User: The target is uroporphyrinogen-III synthase from Sphingomonadales: MKPLLILRPQPGADATAARARQRGLETLVCPLFRVAPLDWTPPDPAQFDAVMLTSANAARHAGPDLHNFTHLPCFTVGRATAAGAREAGFTDIHTGEADIAALIPTVAHSGRQRILHFQGRDVRPYDSGSLTITSVPVYESREDIDAPALSRALAEQPVILLHSPRAAACLAGLVPATQRSACTLVAISPATLAAAGTGWGRSGTAPAPSDAAMLAIALQMCQ

The starting design is a 63-residue minibinder: MKTDKEFEDAIEEIFEQLGDVAEEMSFEDFKAVASDILNSDPDAAEFLRQNGEKLPFYERYVR

Backbone model:
């Protein structure tokens, strides 16, 4: 019986593993990604009128230097981000619309001009309008791969679950073409399978976009 | 002829079927996965490409 290799970030990886074990499958868990803090240098808080947050991850992962700014008004794109800001110590929180384009006029109408935006590494262009926005990346969704564990898992010639195009592309970069034919892929979609490239042994896509549908195919392929 | 509501409902069904997996992927990855599933309805796939950021569940995606 071939083991099932699970690459999802936690806690989803353990959830999939538990469902697989309930069906009698052996599982190997090697997540490819984790949300991780970035190193950053705090600017002078006196240079800013307000903070803007577009993800709860910024508040969760910015680290202790975020406390230098918690006295400032904080504008957030939604309720989940507002909850994260509150947990981080902000006390004057303005919960706005769900996107940054709608938030910009709200901040401008408040009379604040000099804005500090704590964000993820992946900067999306946006129109700052009349505001002067300083952007500081404080977190990323990082590749965080235990290479020895992944290498040992691949040596078992597993059935590999691919839950996203990003995971498939990452796997393709890690597994040389000469090693692919021993492994079977089960992808959540054709676009996910395509992102893994060629040279794999068997492959299939789930007939429905669910973990359960992927596991049903994987059960057949592990035999 | 399908309405905007009918397109939104079809796309939300895919989001619900994905469950916690949908929230682990980027919105661009969700659009790629969902477009494959909507392949038999190219108007729904086009609606998603043009209007995806307007859907109620968009705010759940990691940015």
């Amino acid at each position: 019986m071939k083991p099932l290799l699970i690459l999802r970030p936690q806690p989803g990886a353990d959830a999939t593993a538990a469902r697989a074990r309930q069906r009698g499958l052996e599982t190997l868990v090697c997540p490819l990604f984790r949300v991780a803090p970035l190193d950053w240098t705090p600017p002078d808080p006196a240079q800013f009128d307000a903070v803007m947050l577009t993800s709860a991850n910024a508040a969760r992962h910015a680290g202790p230097d975020l406390h230098n700014f918690t006295h400032l008004p904080c504008f957030t794109v939604g309720r989940a981000t507002a909850a994260g800001a509150r947990e981080a110590g902000f006390t004057d929180i303005h919960t706005g619309e769900a996107d940054i384009a709608a938030l910009i006029p709200t901040v401008a109408h408040s009379g604040r001009q000099r804005i500090l935006h704590f964000q993820g590494r992946d900067v999306r262009p946006y129109d700052s309008g009349s505001l002067t926005i300083t952007s500081v990346p404080v977190y990323e969704s990082r590749e965080d791969i235990d290479a020895p564990a992944l290498s040992r898992a691949l040596a078992e010639q597993p059935v590999i679950l691919l839950h996203s195009p990003r995971a498939a592309a990452c796997l393709a970069g890690l597994v040389p073409a000469t090693q692919r034919s021993a492994c079977t892929l089960v992808a959540i979609s054709p676009a996910t399978l395509a992102a893994a490239g060629t040279g794999w042994g068997r492959s299939g896509t789930a007939p429905a976009p669910s973990d359960a549908a992927m596991l049903a195919i994987a059960l057949q392929m592990c035999q | 002829m399908k309405t905007d509501k009918e397109f939104e409902d079809a796309i939300e069904e895919i989001f619900e079927q994905l469950g916690d997996v949908a929230e682990e992927m980027s919105f661009e990855d969700f659009k790629a996965v969902a477009s494959d599933i909507l392949n038999s309805d190219p108007d729904a796939a086009e609606f998603l490409r043009q209007n995806g950021e307007k859907l109620p569940f968009y705010e759940r995606y990691v940015r």

How does it sit?

Model: All structures and outcomes here are computed, with no experimental check. The binder leans mainly on its first two helices. In helix 1, Asp20 and Glu24 form salt bridges with the target's Arg8, while Gln17 and Leu18 rest against the target's Pro209. Helix 2 runs along the target's Pro165, Arg166 and Ser189 to Ala191.

User: The first step is E23D in helix 1, where Glu23 has no stable contact with the target. What happens?

Model: It is predicted to boost binding and becomes the current lead. The binder repositions, and Asp23 hydrogen bonds through its backbone to the target's Asn57. Binder Phe15 and Phe27 also reach the target's Ala98 and Arg124, so the benefit may come from the overall fit.

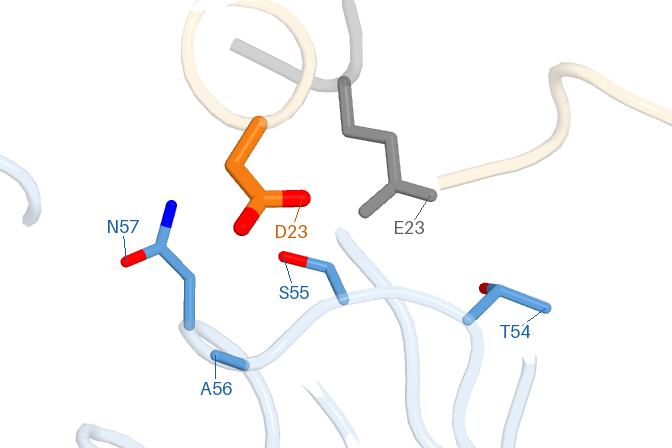
E23D near the target's Ser55 and Asn57, with the old side chain gray, the new one orange and target residues blue. Each close-up shows one of several predicted models, with close polar atoms joined by dashes; only those that persist from model to model count as bonds in the text.

User: What about F27W, D29Q and E59N? In helix 2, Phe27 touches the target's Arg124, and Asp29 meets Pro165 and hydrogen bonds to the Arg166 backbone. Glu59, in helix 4, has no lasting partner.

Model: This comes out behind in the prediction. Trp27 keeps Arg124 and Asn59 finds the target's Tyr126, but Gln29 loses the hydrogen bond. That loss may matter, though the mutations aren't tested separately.

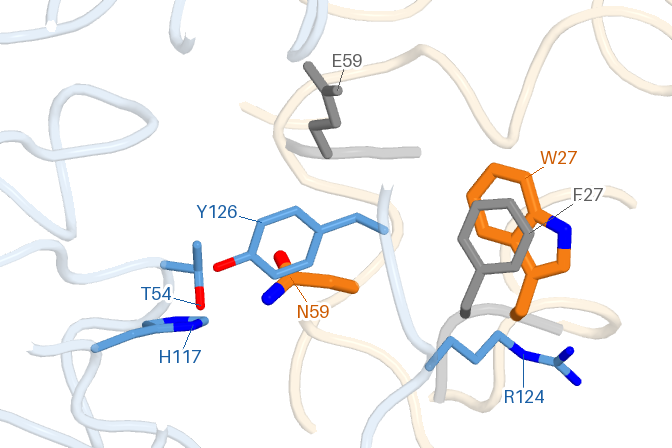
E59N and F27W with the target's Arg124 and Tyr126.

User: And Q17V, D36W and E53Q? Gln17 touches the target's Pro209, Asp36 in helix 2 meets Pro190 and hydrogen bonds to the Ala191 backbone, and Glu53 in helix 3 is free.

Model: The design is predicted to bind far worse, with no reliable placement. Tryptophan has no carboxylate to accept that hydrogen bond and may crowd the site.

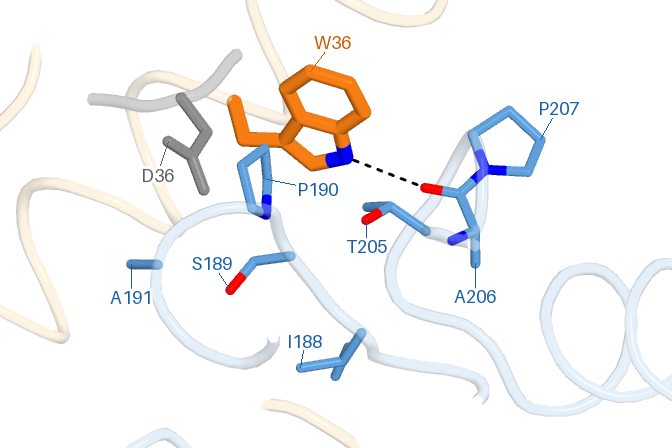
D36W beside the target's Ser189, Pro190 and Ala191.

User: How about L18I, R60L and V62I? Leu18 lies against the target's Pro209, with a hydrogen bond between their backbones. Arg60 in helix 4 pairs with Asp99, and Val62 in the tail grazes Thr54, Arg124 and Tyr126.

Model: The predicted effect is strongly negative, and the binder's position becomes uncertain. Leucine cannot keep the salt bridge, and isoleucine's branching near the backbone might disturb the fit at Pro209.

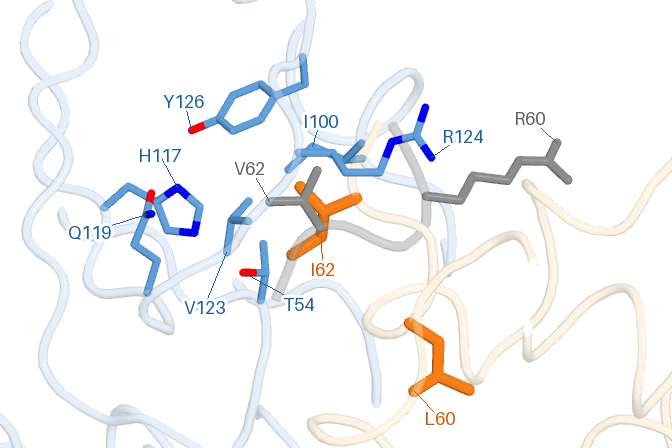
V62I and R60L near the target's Thr54, Ile100 and Arg124.

User: What do E24V, E59W and R63T do? Glu24 pairs with the target's Arg8 and touches Pro9, Glu59 is free, and the terminal Arg63 only brushes residues such as Tyr139.

Model: They are predicted to diminish binding sharply, leaving no dependable complex. Removing the negative charge beside Arg8 is a plausible cause.

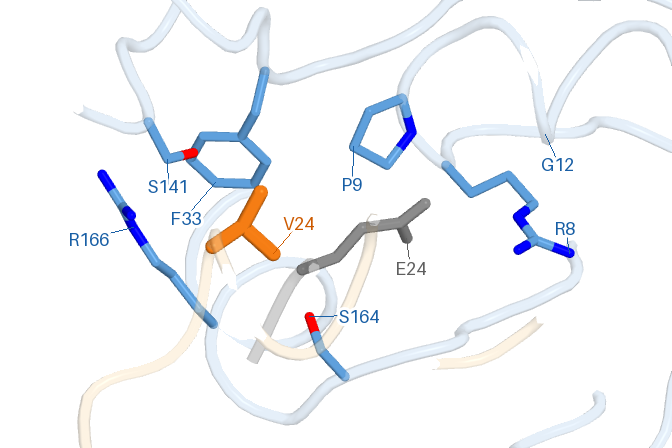
E24V beside the target's Arg8 and Pro9.

User: Then I14V, F15D and D20Y, all in helix 1? Ile14 skims the target's Pro209, Phe15 touches Ala98, and Asp20 forms a salt bridge with Arg8.

Model: This falls far behind in the prediction, with no settled arrangement. Arg8 loses an acidic partner and a hydrophobic side chain becomes charged, either of which could be costly.

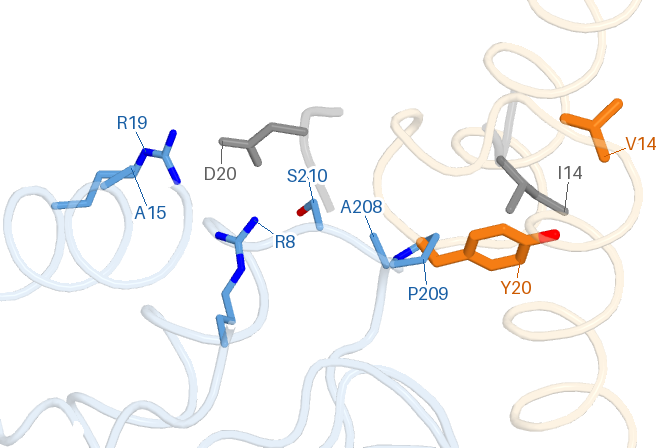
D20Y and I14V, overlaid on the earlier pose, near the target's Arg8, Arg19 and Pro209.

User: What of E8K, E24D and I37F? Glu8 in helix 1 is free, Glu24 pairs with the target's Arg8, and Ile37 in helix 2 touches Pro209.

Model: This is predicted to bind more tightly and becomes the current lead. The binder moves, with Lys8 making no contact and Asp24 preserving the salt bridge. Phe37 spreads across the target's Ile188, Ser189, Ala208 and Pro209. An aromatic ring plausibly covers this mostly nonpolar patch better, but the credit belongs to the set.

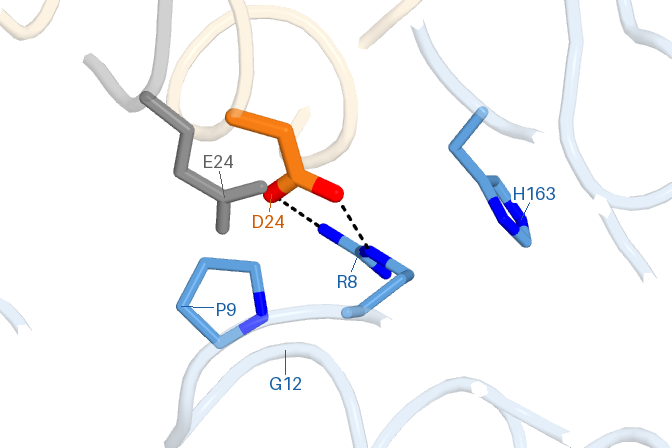
E24D beside the target's Arg8 and Pro9.

User: And D29I, V33H and E59Q? Asp29 still hydrogen bonds to the target's Arg166 backbone, Val33 in helix 2 rests on Pro165 and Ser189, and Glu59 now touches Thr54.

Model: It is predicted to bind much more weakly, and no trustworthy placement emerges. Isoleucine cannot accept the hydrogen bond, and histidine may be too large and polar for valine's spot.

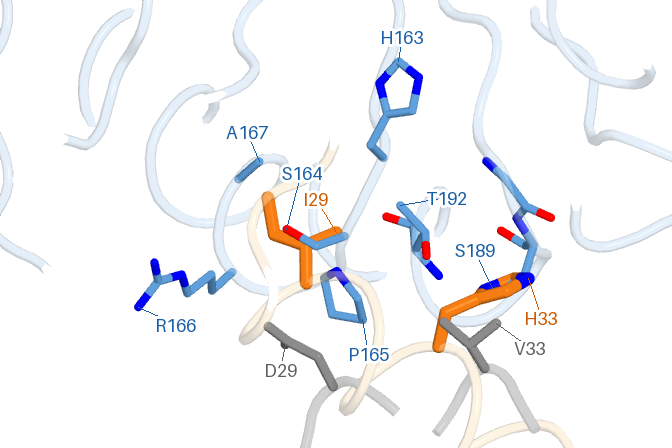
V33H and D29I, overlaid on the earlier pose, near the target's Pro165, Arg166 and Ser189.

User: What about V21F alone? Val21, in helix 1, touches the target's His163 and Asp211.

Model: The predicted effect is negative. Phe21 adds the target's Arg8, Ile188, Ser210 and Met214, but binder Phe37 loses Ile188. The rings may compete in this arrangement, so more contact need not mean a better fit.

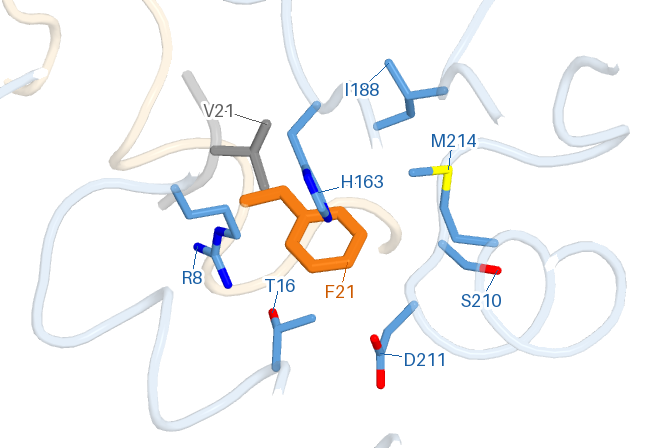
V21F among the target's Arg8, His163, Ile188 and Met214.

User: And E16R, at a helix 1 position with no stable target contact?

Model: Predicted binding is essentially unchanged, so the current lead stays. Arg16 finds no partner either, which probably explains why reversing the charge matters little.

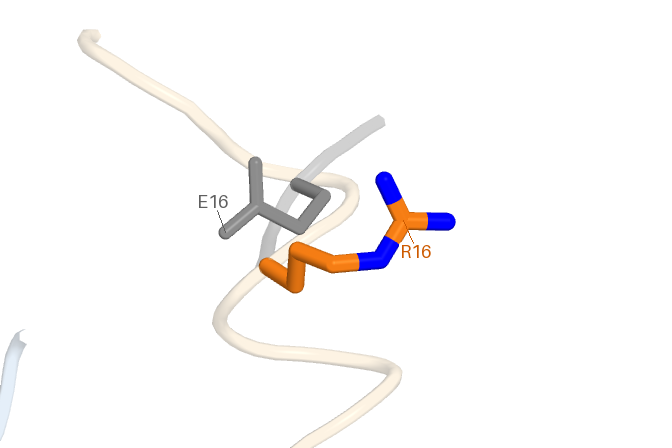
E16R, with no target residue close enough to be drawn.

User: How do I14A, D29E and E59Q fare? Ile14 now rests against the target's Pro209, Asp29 meets Pro165 and Arg166, and Glu59 touches Thr54.

Model: They come out far behind in the prediction. Glu29 keeps the hydrogen bond, and Gln59 reaches the target's Ile100, Ala101 and Tyr126. However, Ala14 hardly reaches Pro209, and as the binder slides, its Phe37 leaves Ile188 and Ser189. Thinner hydrophobic packing may be responsible.

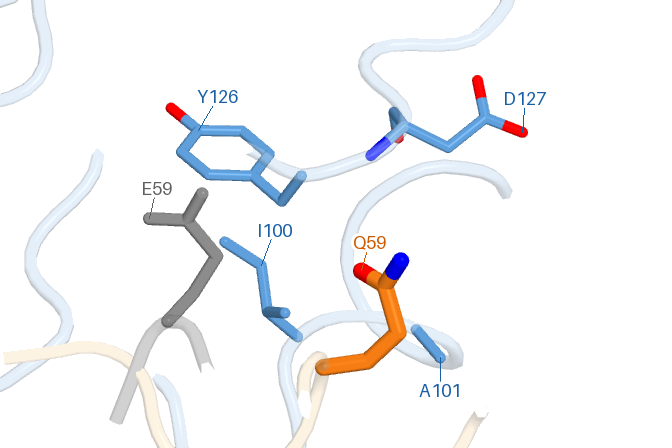
E59Q near the target's Ile100, Ala101 and Tyr126.

User: What about P56V? Pro56, in helix 4, touches the target's Ala98 and Asp99.

Model: It is predicted to bind about as well, and isn't kept. Val56 makes no stable contact, but the binder adjusts and its Glu12 hydrogen bonds to the Ala98 backbone, perhaps compensating.

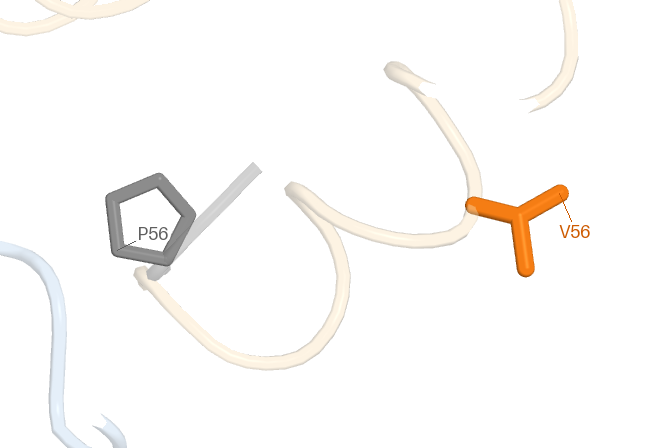
P56V, with no target residue near enough to be drawn.

User: And D20F, E28Q and V62I? Asp20 pairs with the target's Arg8 and Arg19, Glu28 in helix 2 pairs with Arg124, and Val62 touches Ser141.

Model: The design is predicted to bind far worse, with no well-defined position. Losing acids that face target arginines is a likely reason.

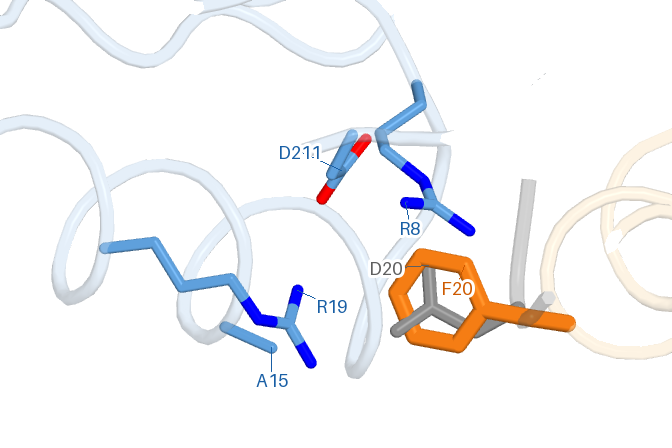
D20F near the target's Arg8 and Arg19.

User: What happens with V21F, F27P and F57Q together? Val21 touches the target's His163 and Asp211, Phe27 meets Arg124, and Phe57 in helix 4 shares a backbone hydrogen bond with Ala98.

Model: The combination comes out ahead in the prediction and becomes the current lead. Phe21 adds the target's Arg8, Ile188 and Ser210, Pro27 nestles against Asp122, Val123 and Arg124, and Gln57 touches Ala101. The binder resettles so that its Asp23 hydrogen bonds to the target's Ser55, Asn57 and Tyr139, although its Asp20 loses the Arg8 salt bridge and its Leu18 the Pro209 hydrogen bond. Since V21F alone was unfavorable, the ring seems to need the accompanying mutations, perhaps for this new seating.

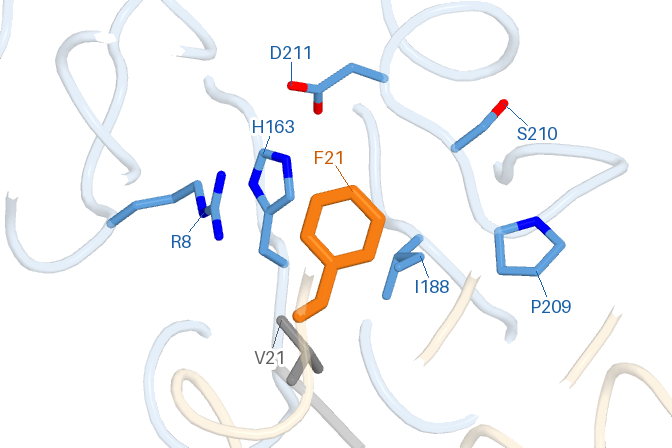
V21F among the target's Arg8, His163, Ile188 and Asp211.

User: Then P27L, replacing the proline against the target's Asp122 to Arg124?

Model: That is predicted to diminish binding greatly. Leu27 keeps only Arg124. The binder regains some earlier contacts, but its Asp23 loses the bonds to Ser55, Asn57 and Tyr139. Compact, rigid proline probably permits a close approach that larger side chains prevent.

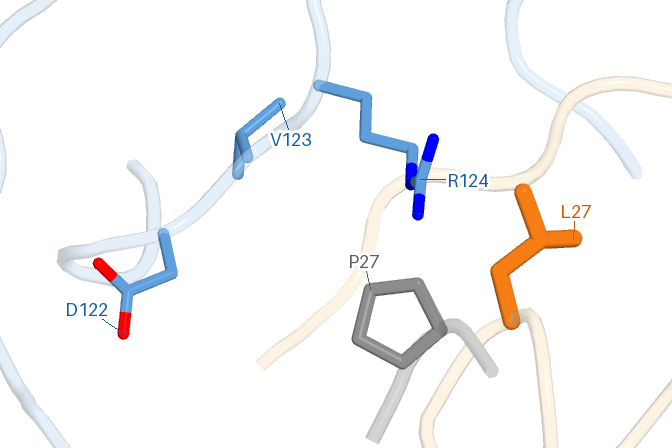
P27L beside the target's Asp122, Val123 and Arg124.

User: What about D23Q, F37Y and Q57I? Asp23 bonds to the target's Ser55, Asn57 and Tyr139, Phe37 covers Ile188, Ser189 and Pro207 to Pro209, and Gln57 touches Ala101.

Model: The predicted effect is heavily negative. Gln23 keeps Ser55 and gains the target's Ala56 backbone, but loses Asn57 and Tyr139. Tyr37 trades packing against Ile188 and Ser189 for hydrogen bonds to the target's backbone, and Ile57 just grazes Asp99. The longer, neutral glutamine may fit the polar cluster poorly, though it isn't tested alone.

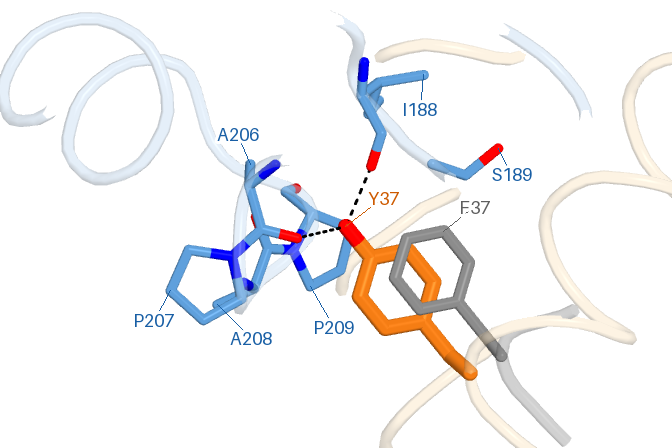
F37Y near the target's Ile188, Ala206, Ala208 and Pro209.

User: And D29M? Asp29 touches the target's Pro165 and hydrogen bonds to the Arg166 backbone.

Model: It is predicted to bind much more weakly. Met29 touches both residues but loses the hydrogen bond, and binder Asp23 and Pro27 each give up contact too. This single mutation suggests that the carboxylate helps hold the binder in place.

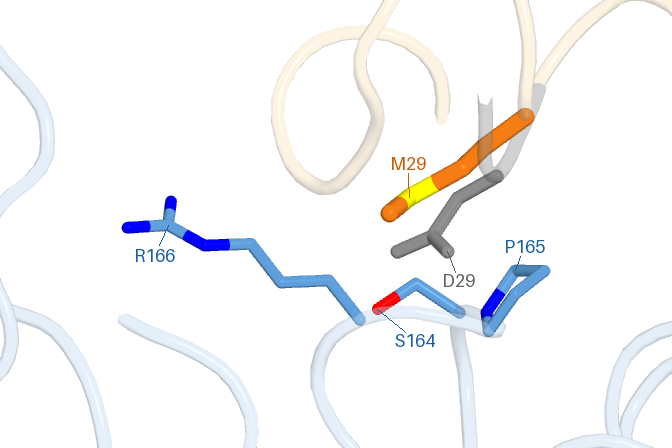
D29M beside the target's Ser164, Pro165 and Arg166.

User: How about Q17A, F30L and Q57D? Gln17 touches the target's Pro209, Phe30 in helix 2 meets Arg124, and Gln57 touches Ala101.

Model: This lands far behind in the prediction. Ala17 keeps Pro209, but Leu30 loses Arg124, Asp57 makes only glancing contact, and binder Pro27 slips off Asp122 and Val123. Losing the ring beside arginine may hurt, as may placing an acid near the target's Asp99.

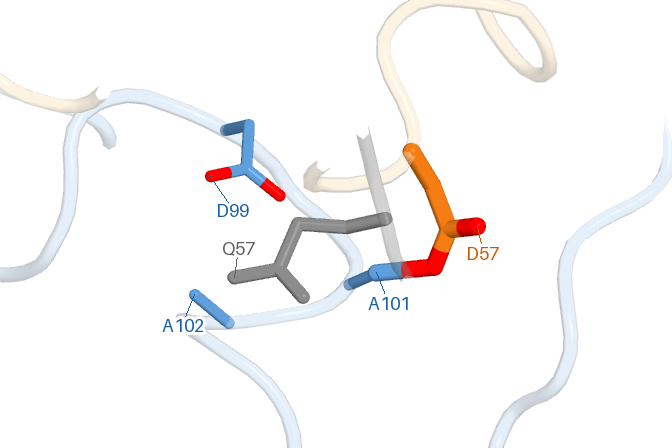
Q57D near the target's Asp99, Ala101 and Ala102.

User: Which design is best overall, and what does this target want?

Model: The best carries E8K, V21F, E23D, E24D, F27P, I37F and F57Q. It is predicted to bind far better than the start, with a confidently modelled interface: MKTDKEFKDAIEEIFEQLGDFADDMSPEDFKAVASDFLNSDPDAAEFLRQNGEKLPQYERYVR

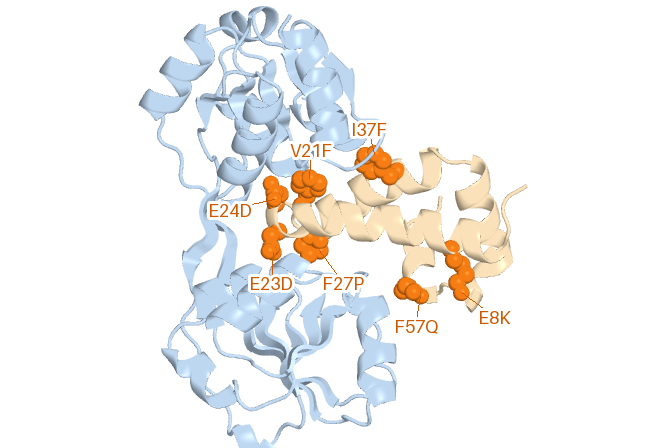
The whole final complex, with the target pale blue, the binder pale orange and side chains that differ from the start as orange spheres.

The predictions favor short acidic side chains at the polar sites: binder Asp23 at the target's Ser55, Asn57 and Tyr139, Asp24 at Arg8, Asp29 at the Arg166 backbone, and Asp36 at Ser189 and Ala191. They also favor close packing, with binder Leu18 and Phe37 against the target's Pro209, Val33 against Pro165, and Pro27 and Phe30 at the loop holding Arg124. Binder Phe21 suits the site by His163 and Ile188, but is favored only alongside Pro27 and Gln57.

The clearest things to avoid, each tested alone, are leucine at binder position 27 and methionine at 29. Replacing the acids at 20, 23, 24 or 36 with uncharged residues also looks unfavorable, though that evidence comes from grouped mutations. Positions 16 and 56 tolerate the mutations tried, with little change in predicted binding.